# Interface changes in a nanobody designed against a Lactobacillus helix-turn-helix protein

Target, a helix-turn-helix type 11 domain-containing protein from Lactobacillus (possibly a single domain of it): MNFMQTALNFNGLTFPSQQATLTKQEKKLYDLLPVGKENAVQGSYLANILHINKRTVISIVRKLRLKHFDVGSTTNNGYYRFKTPKEYAEYIKTAQMEYIRRGQVLKAMENTPMAQQIAIISNKKEA

Starting binder, a 118-residue nanobody (VHH): EVQLQASGGGLVQPGGSLRLSCAASGITSSIIFMSWYRQAPGKQREVVATIFKSGAIYYQDSVEGRFTISRDMAKNTVYLQMNSLKPEDTAVYFCNAYANRNGPYEYWGQGTQVTVSS

The predicted pose of the binder on its target:
């Protein structure tokens, strides 16, 4: 998809669609990513091919996504480039659901025994 | 499943050449990429060259320009042409295939010894 050279305009809004400068390592990883979810490659094998560790693969994928590149993932840490709008939509739906679930856990963690201790400390400061 | 048969190793003088072959059989349409690995005594196994189903190719820096990976689609065979061989290329070479049919699967051929010595 050649989205990165084109700005979309909806009611005065534009998308950031610029081809960001990739580091040498980012370009190597992106060029290796197969097109299509059925061809996804696990991050450990990408790490082996590139002679980097798995944490670096994850970091590069994050950077590519922040630079608006079409990088999808599977539940078993497979990575691929979107072949169709459907693959993108499925990825985004899953990512949105994960975001919601994490928010629910965060909200629950705001009401733990330790959170109550912090509230008591804050109230003593107020008093 | 996928079965891999590697061959072509041997003893060669520095500066010499060898050609390794890896024939794939079985459900080869599920293969996403094939790689050559090598393992020298006392060292970890490392990827040397990879060729993807799409035709994309990667080489380890130490062999780029000297080694060439290629394939014969009709024979389901991947080749590693090794030129300008150095003593540090001495290792057992393994053929590897990555397939993704019902989750990721990795397949290995038997190793073939490459020895570069005067």
């Amino acid at each position: 998809m050649n989205f990165m050279q084109t700005a979309l305009n909806f009611n005065g809004l534009t998308f950031p669609s610029q081809q960001a400068t990739l580091t040498k390592q980012e370009k190597k990883l992106y060029d290796l990513l197969p097109v299509g979810k059925e061809n996804a490659v696990q991050g450990s094998y990408l790490a082996n091919i590139l002679h980097i560790n798995k944490r670096t693969v994850i970091s590069i994928v994050r950077k590519l996504r922040l630079k608006h590149f079409d990088v999808g993932s599977t539940t078993n840490n497979g990575y691929y480039r979107f072949k169709t709008p459907k693959e993108y939509a499925e990825y985004i739906k899953t990512a949105q659901m994960e975001y919601i679930r994490r928010g629910q856990v965060l909200k629950a963690m705001e009401n733990t025994p330790m959170a109550q201790q912090i509230a008591i400390i804050s109230n003593k400061k107020e008093a | 499943e996928v079965q891999l048969q590697a061959s072509g190793g041997g003893l060669v003088q520095p500066g010499g050449s060898l050609r390794l072959s890896c024939a794939a059989s079985g459900i080869t349409s599920s293969i996403i990429f094939m790689s050559w690995y090598r393992q020298a005594p006392g060292k970890q196994r490392e990827v040397v060259a990879t060729i993807f189903k799409s035709g994309a190719i990667y080489y380890q820096d130490s062999v780029e320009g000297r080694f060439t990976i290629s394939r014969d689609m009709a024979k389901n065979t991947v080749y590693l042409q090794m030129n300008s061989l150095k003593p540090e290329d001495t290792a057992v070479y393994f053929c590897n295939a990555y397939a993704n049919r019902n989750g990721p699967y990795e397949y290995w051929g038997q190793g073939t010894q490459v020895t570069v010595s005067s």

The site includes the target's helical residues Lys28, Asp31, Leu32, Tyr45, Asn48, Ile49 and Leu50, and loop residues including Leu33, Pro34, Glu38 to Gln42, and His51. The starting binder approaches it with all three complementarity-determining regions (CDRs) and part of the framework. Numbering is sequential along each chain and follows no antibody scheme.

All structures are computed, and each effect comes from comparing the scores of predicted interfaces, with nothing measured. Each candidate is built from, and compared with, the current lead, which is initially the starting binder.

## CDR2 and its neighbours across the target helices

Candidate 1 combines Lys53Arg and Tyr58Asn in CDR2 and is far superior by the score. Binder Lys53 has no stable partner, whereas arginine, with its longer reach and broad donor group, hydrogen-bonds to target Asn39. Binder Asn58 keeps the tyrosine's packing on target Ile49 and its hydrogen bond to that residue's backbone, and trades packing on target Leu50 for a hydrogen bond to target Lys28. Framework Val47 also gains contact with target His51. The added polar contacts may explain the gain, though neither change can be credited alone. Both are carried forward in the new lead.

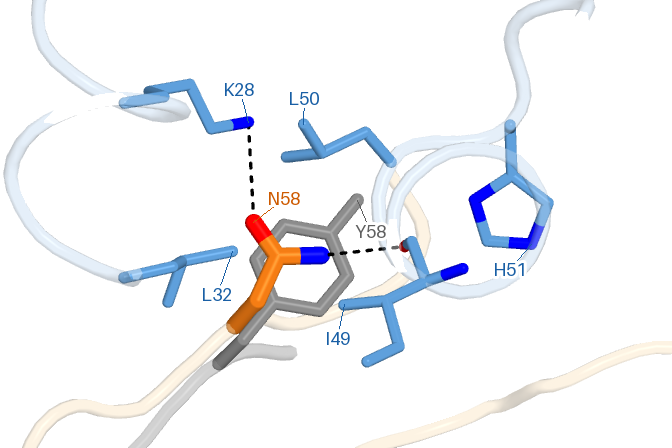
Tyr58Asn near target Lys28, Ile49 and Leu50, with the old side chain gray, the new one orange and target residues blue. These views use one predicted model apiece and draw its polar contacts as dashes; a bond that most other predictions lack is treated as absent in the text.

Candidate 2 introduces Arg53Tyr and Ala56Ser, also in CDR2, and the predicted effect is negative. Binder Tyr53 loses the hydrogen bond to target Asn39 and finds no replacement. Binder Ser56 engages more than the loosely touching alanine, bonding to the backbone of target Asp31 and packing on target Leu32. These new contacts apparently do not offset the cost of the pair, and the lead stands.

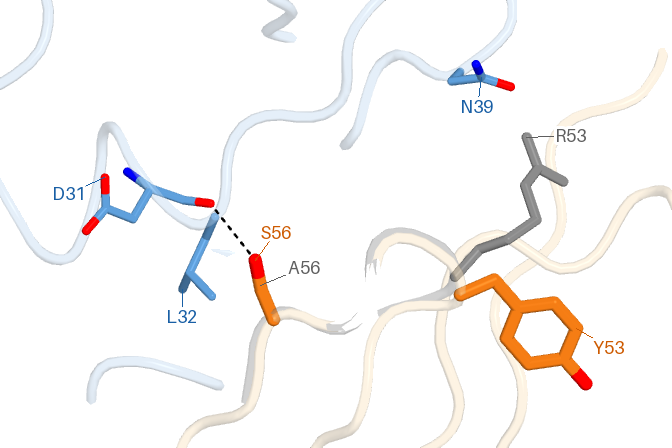
Ala56Ser and Arg53Tyr with target Asp31, Leu32 and Asn39.

Candidate 3, with Ile32Tyr in CDR1 and Ala56Val in CDR2, is far inferior. The model cannot place it on the target with confidence, so its contacts are unknown. In the lead, binder Ile32 rests on target Asn39, and binder Ala56 lies just at the edge of target Asp31 and Leu32. Both replacements add bulk, so crowding at either position is possible. Neither is kept.

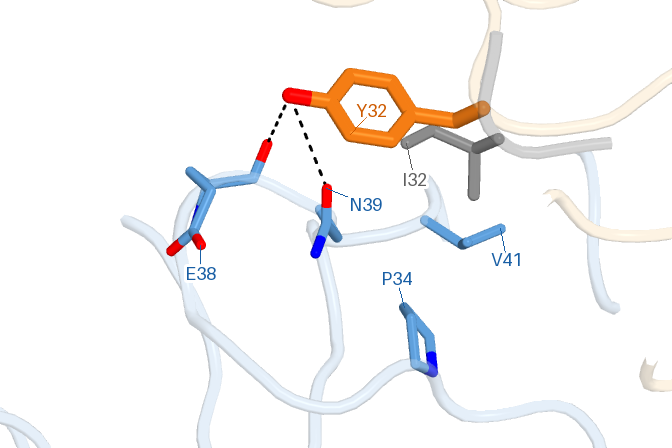
Ile32Tyr beside target Pro34, Glu38, Asn39 and Val41.

Candidate 4 spans the three CDRs with Ile32Gln, Thr50Glu, Asn58Thr and Pro104Ser. Its predicted effect is strongly negative, and no reliable binding orientation emerges. The changes affect the binder's packing on target Asn39 (Ile32), Ile49 (Thr50) and Gln42 (Pro104), as well as the hydrogen bonds of binder Asn58. A glutamate against the nonpolar target Ile49 is a plausible liability, because burying an unpaired charge is costly, but the cause is not isolated. The lead is unchanged.

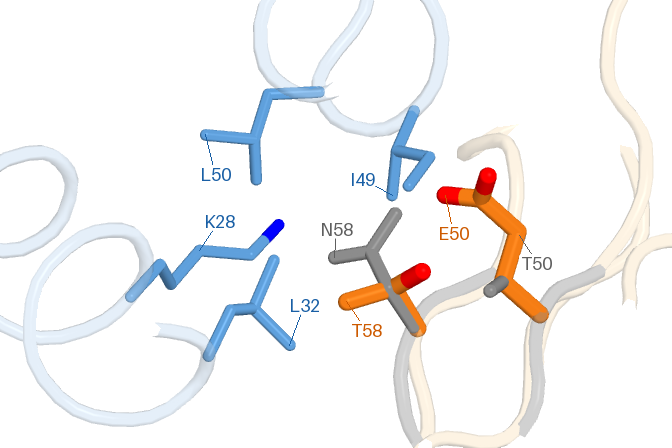
Asn58Thr and Thr50Glu, overlaid on the lead's pose, near target Lys28, Leu32, Ile49 and Leu50.

## The surface around target Leu32 and Tyr45

For candidate 5, Phe52Ala in CDR2 accompanies Asn100Lys in CDR3, and the predicted effect is positive. Both positions nevertheless lose contacts. Binder Phe52 packs on target Leu32 and Ile49, while alanine only grazes Leu32. Binder Asn100 bonds to the backbone of target Glu38 and Ala40, while lysine merely brushes that loop.

The gains lie elsewhere: binder Phe33 reaches target Leu32, Ser35 hydrogen-bonds to target Tyr45, and Ala56 packs on target Asp31. Meanwhile binder Asn58 loses its packing on target Ile49, and binder Glu106 its hydrogen bond to target Tyr45. Removing the ring may let neighbouring residues settle closer, although the two changes are not separated. This candidate becomes the lead.

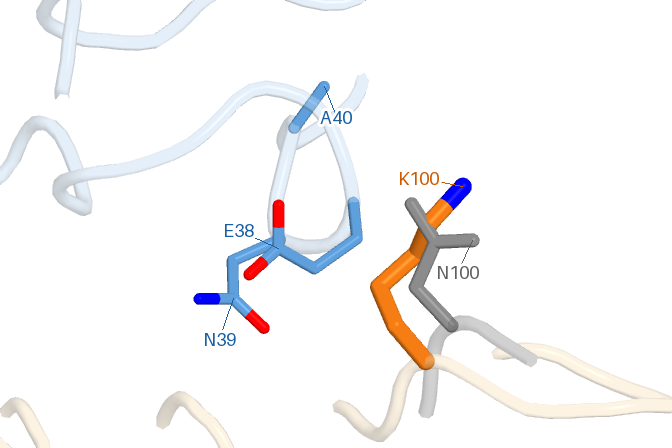
Asn100Lys next to target Glu38, Asn39 and Ala40.

Candidate 6 pairs Phe33Leu in CDR1 with Ala52Arg in CDR2. It is much inferior by the score and has no dependable predicted pose. In the lead, binder Phe33 covers a hydrophobic patch of target Leu32, Val41, Tyr45 and Ile49, which the smaller leucine may fill poorly. Position 52 has accommodated both phenylalanine and alanine, so arginine's charge beside target Leu32 is a likelier problem than size alone. Both changes are dropped.

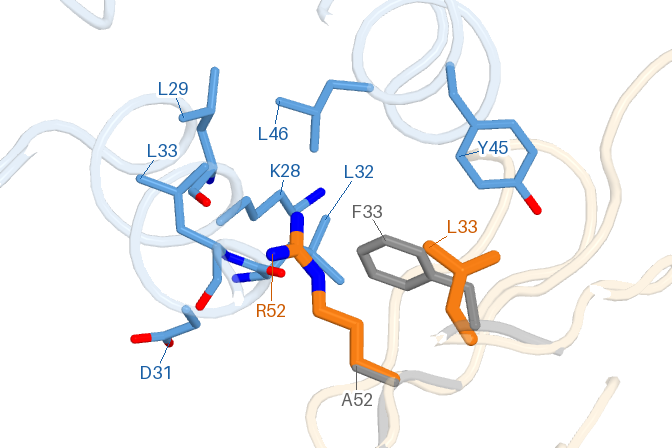
Phe33Leu and Ala52Arg, superimposed on the lead's pose, among target residues including Asp31, Leu32, Leu33 and Tyr45.

Candidate 7 carries Ser35Ala (CDR1), Arg53Leu and Ser54Gly (CDR2), and Asn96Leu (CDR3). The predicted effect is large and negative, leaving the complex without a well-defined arrangement. Binder Ser35 and Asn96 both hydrogen-bond to target Tyr45 in the lead, and neither replacement side chain can do so. Binder Arg53 and Ser54 only skim target Asn39 and Asp31, respectively. Losing the polar partners of Tyr45 is therefore a reasonable, if unproven, explanation. The lead is retained.

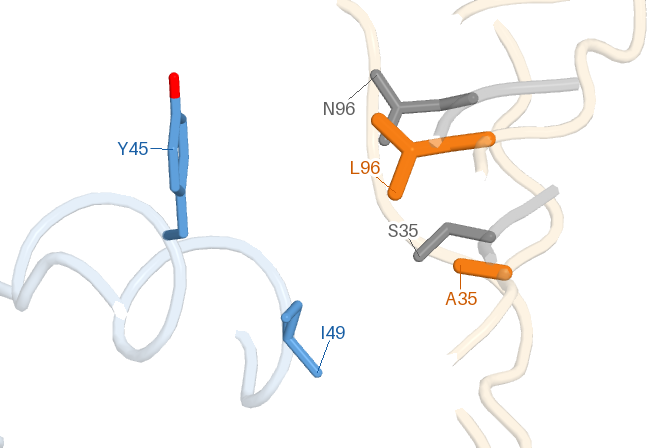
Ser35Ala and Asn96Leu beside target Tyr45 and Ile49.

With Arg53Lys and Asn58His in CDR2, candidate 8 is about level with the current lead. Lysine gives up what is by now only a faint contact between binder Arg53 and target Asn39. Binder His58 exchanges the backbone hydrogen bond to target Ile49 for packing on target Lys28 and Leu50. Elsewhere, binder Tyr37 gains a hydrogen bond to target Asn48, and binder Ala56 loses its packing on target Leu32. Gains and losses appear to balance, suggesting some latitude at these positions. The changes are not adopted.

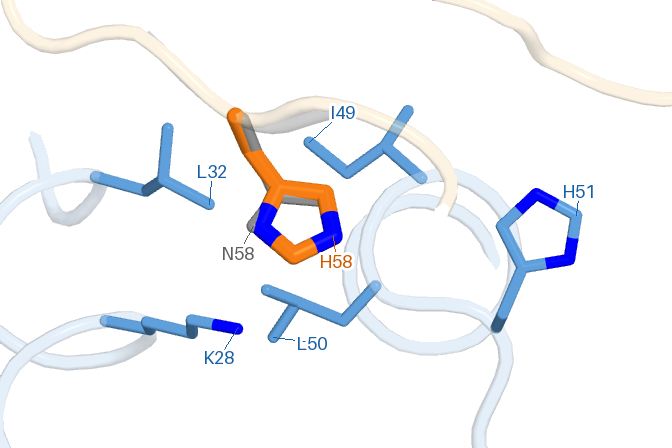
Asn58His near target Lys28, Ile49, Leu50 and His51.

Candidate 9 combines Phe33Leu in CDR1 with Ala56Arg in CDR2 and scores far below the lead. Binder Leu33 still packs on target Val41 and Tyr45 but no longer reaches target Leu32 or Ile49. Binder Arg56 keeps contact with target Asp31, loses Leu32, and brings its positive charge close to target Lys27 and Arg81. Thinner hydrophobic packing and charge repulsion could both contribute, and the lead stays in place.

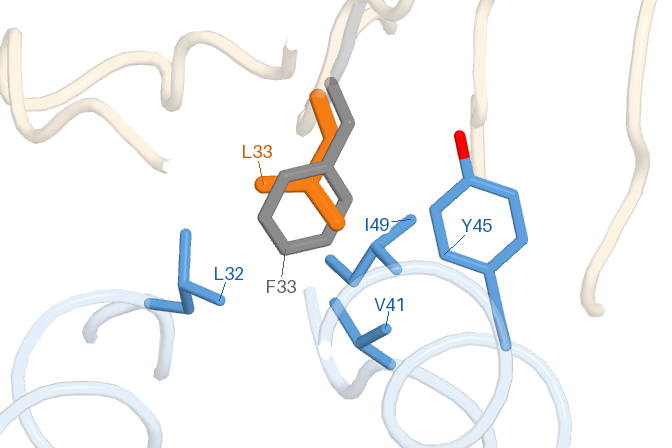
Phe33Leu against target Leu32, Val41, Tyr45 and Ile49.

Candidate 10 alters CDR1 through Phe33Asp and Ser35Val, with a strongly negative predicted effect. The model finds no convincing pose. Aspartate would put a small, charged group on the hydrophobic patch that binder Phe33 covers, and valine lacks the hydroxyl with which binder Ser35 engages target Tyr45. Either could account for the result, and neither is carried forward.

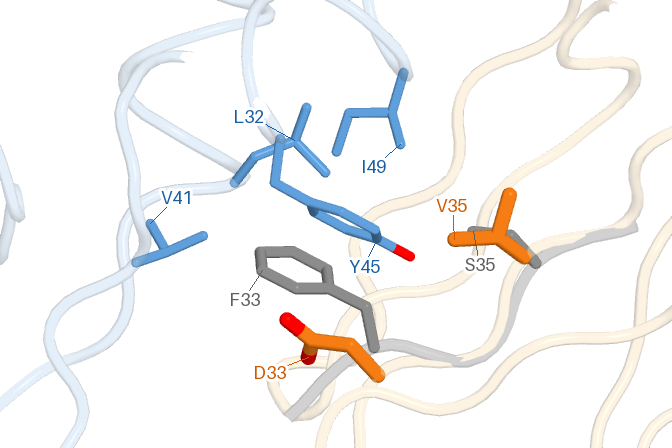
Phe33Asp and Ser35Val, placed on the lead's pose, with target Leu32, Val41, Tyr45 and Ile49.

## The target loops and their binder partners

Candidate 11 brings together Ser35Thr (CDR1), Ser54Asn (CDR2), and Lys100Asn and Tyr105Ser (CDR3), and is superior by the score. Binder Thr35 preserves the hydrogen bond to target Tyr45. Where serine only brushes target Asp31, binder Asn54 bonds to the backbone of target Asp31 and Leu33. The restored binder Asn100 packs on target Asn39 and bonds to the backbone of target Ala40. Position 105 has no lasting target contact with either side chain.

In addition, binder Tyr98 gains a hydrogen bond to the backbone of target Ala40 and packing on target Gln42, while binder Val47 gains packing on target Asn48. Short amide side chains suit exposed backbone because they can both donate and accept hydrogen bonds, which may underlie the shared gain. All four changes enter the new lead.

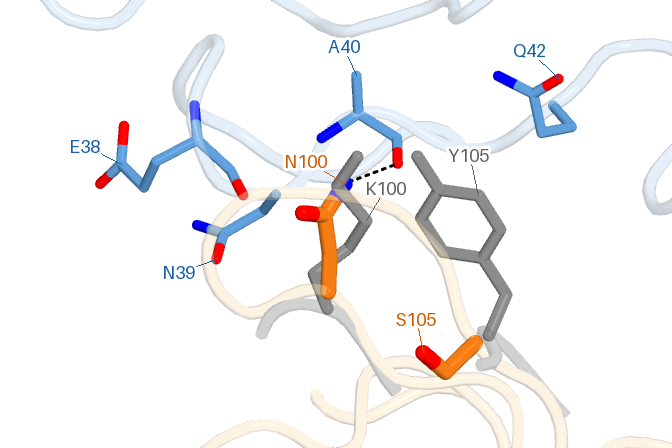
Lys100Asn and Tyr105Ser with target Glu38, Asn39, Ala40 and Gln42.

Candidate 12 trims two side chains, through Thr35Ala in CDR1 and Ala56Gly in CDR2, and is far inferior. Binder Ala35 cannot hydrogen-bond to target Tyr45, and Gly56 keeps little of alanine's packing on target Asp31 and Leu32. The recent gains at binder Val47 and Tyr98 also disappear, despite a new hydrogen bond from binder Tyr37 to target Asn48. A hydroxyl and a methyl group may thus help seat the wider interface. The lead keeps both.

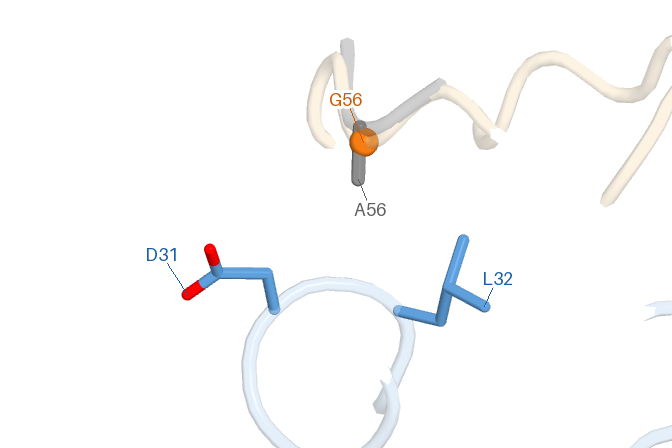
Ala56Gly beside target Asp31 and Leu32.

In candidate 13, Arg53Lys and Asn54Gly in CDR2 join Asn100Arg and Glu106Asp in CDR3, and the predicted effect is negative. Binder Arg100 forms a salt bridge with target Glu38 and still packs on target Asn39, but loses the backbone bond to target Ala40. Binder Lys53 forfeits the hydrogen bond to target Asn39 that Arg53 again makes in this lead, Gly54 loses its backbone partners, and the shorter Asp106 scarcely reaches target Tyr45. Binder Tyr98 loses its bond to target Ala40, and both it and Pro104 stop packing on target Gln42. The salt bridge seems insufficient to repay these losses, so the lead holds.

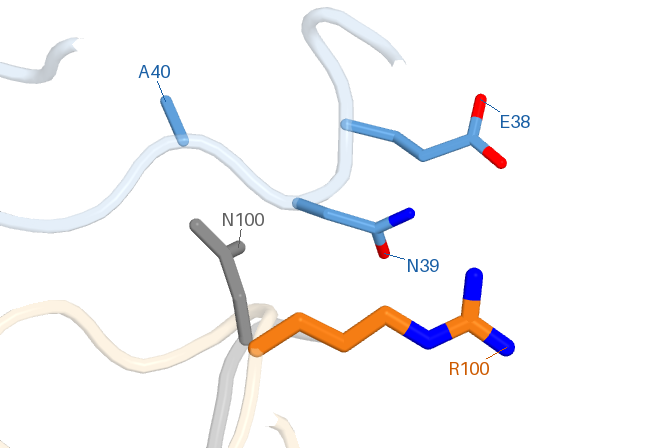
Asn100Arg near target Glu38, Asn39 and Ala40.

Candidate 14 has Thr50Asp, Arg53Ala and Ala56Val in CDR2, with Tyr98Leu in CDR3. It is greatly inferior by the score, and its position on the target is unresolved. In the lead, binder Tyr98 bonds to the backbone of target Ala40 and Gln42 while packing on target Val41, Gln42 and Tyr45, a dual role that leucine cannot reproduce. The other changes put an acid by target Ile49, remove the donor to target Asn39, and add bulk near target Asp31 and Leu32. No single cause can be assigned, and none of the changes is kept.

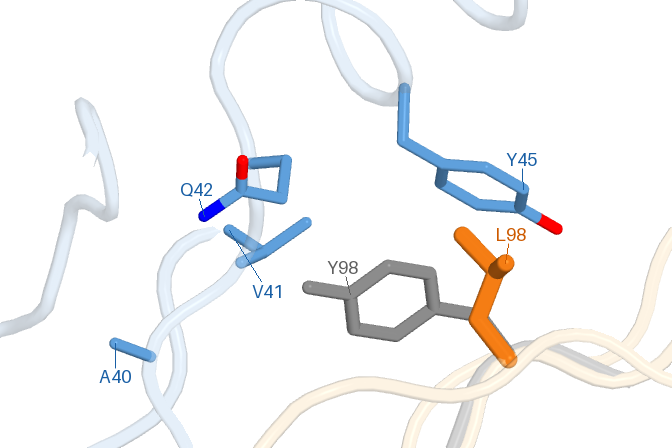
Tyr98Leu, overlaid on the lead's pose, with target Ala40, Val41, Gln42 and Tyr45.

Asn54Tyr in CDR2 and Tyr98Thr in CDR3 define candidate 15, whose predicted effect is large and negative. No trustworthy pose is obtained. A tyrosine may be too large to take over the bonds from binder Asn54 to the backbone of target Asp31 and Leu33, while threonine probably lacks the reach and surface of binder Tyr98. The lead is unaltered.

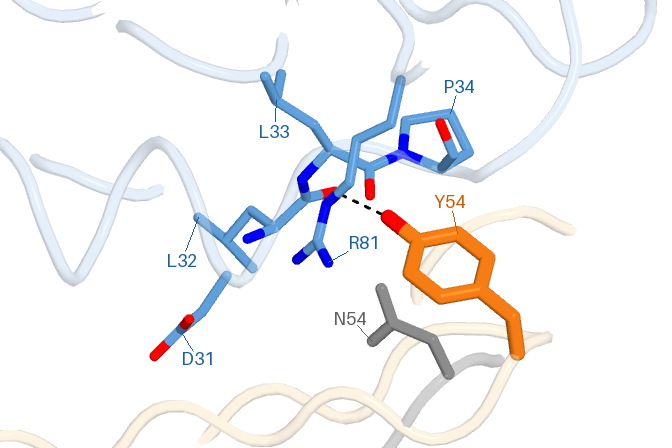
Asn54Tyr near target Asp31, Leu32, Leu33, Pro34 and Arg81.

Candidate 16 places Arg53Asp and Asn58Asp in CDR2 and proves far inferior, with no secure placement on the target. Binder Arg53 hydrogen-bonds to target Asn39, and binder Asn58 to the backbone of target Ile49. Aspartate normally cannot donate a hydrogen bond from its side chain, and at position 53 it also reverses the charge. Since lysine and histidine are tolerated here in candidate 8, the acidic groups may matter more than the loss of these particular bonds. The changes are rejected.

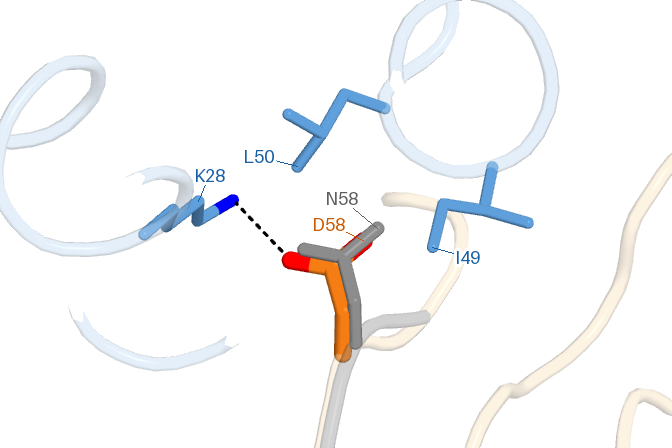
Asn58Asp beside target Lys28, Ile49 and Leu50.

## The resulting interface

Candidate 11 is the best design overall. It is far superior to the starting binder by the score, and its interface is predicted with confidence. It differs from the start by Ser35Thr, Phe52Ala, Lys53Arg, Ser54Asn, Tyr58Asn and Tyr105Ser.

Final binder: EVQLQASGGGLVQPGGSLRLSCAASGITSSIIFMTWYRQAPGKQREVVATIARNGAINYQDSVEGRFTISRDMAKNTVYLQMNSLKPEDTAVYFCNAYANRNGPSEYWGQGTQVTVSS

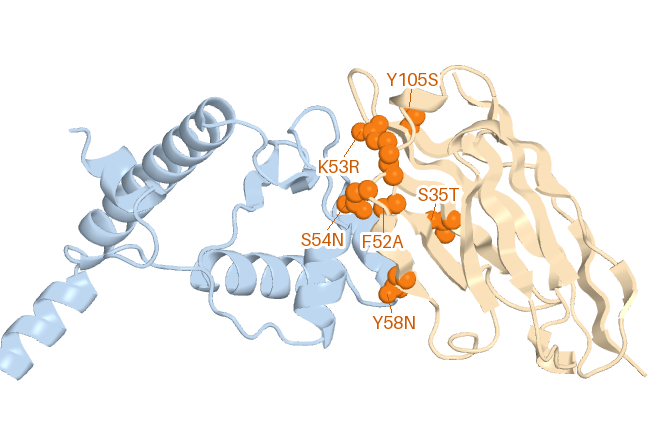
The final complex, with the target pale blue, the binder pale orange and side chains that differ from the start shown as orange spheres.

Because every candidate combines changes, preferences at single positions are inferences. The predictions favor an aromatic core, with binder Phe33 covering target Leu32, Val41, Tyr45 and Ile49, and binder Tyr98 combining packing with hydrogen bonds to the backbone of target Ala40 and Gln42. Target Tyr45 appears to want polar partners, supplied by serine or threonine at binder position 35 and asparagine at 96.

Around this core, the predictions favor binder asparagines at 54, 58 and 100 that meet the target's backbone, Arg53 reaching target Asn39, and compact residues at 50, 52 and 56. Binder position 58 also accepts histidine, while alanine looks the best fit at 56. Binder Ile32, Val47, Gln60, Pro104 and Glu106 supply the surrounding packing.

The predictions argue against smaller, nonaromatic residues at binder positions 33 and 98, loss of the hydroxyl at 35, acids at 50, 53 or 58, and arginine at 52 or 56. They also give little support to gaining a salt bridge at the loop while giving up the hydrogen bonds around it.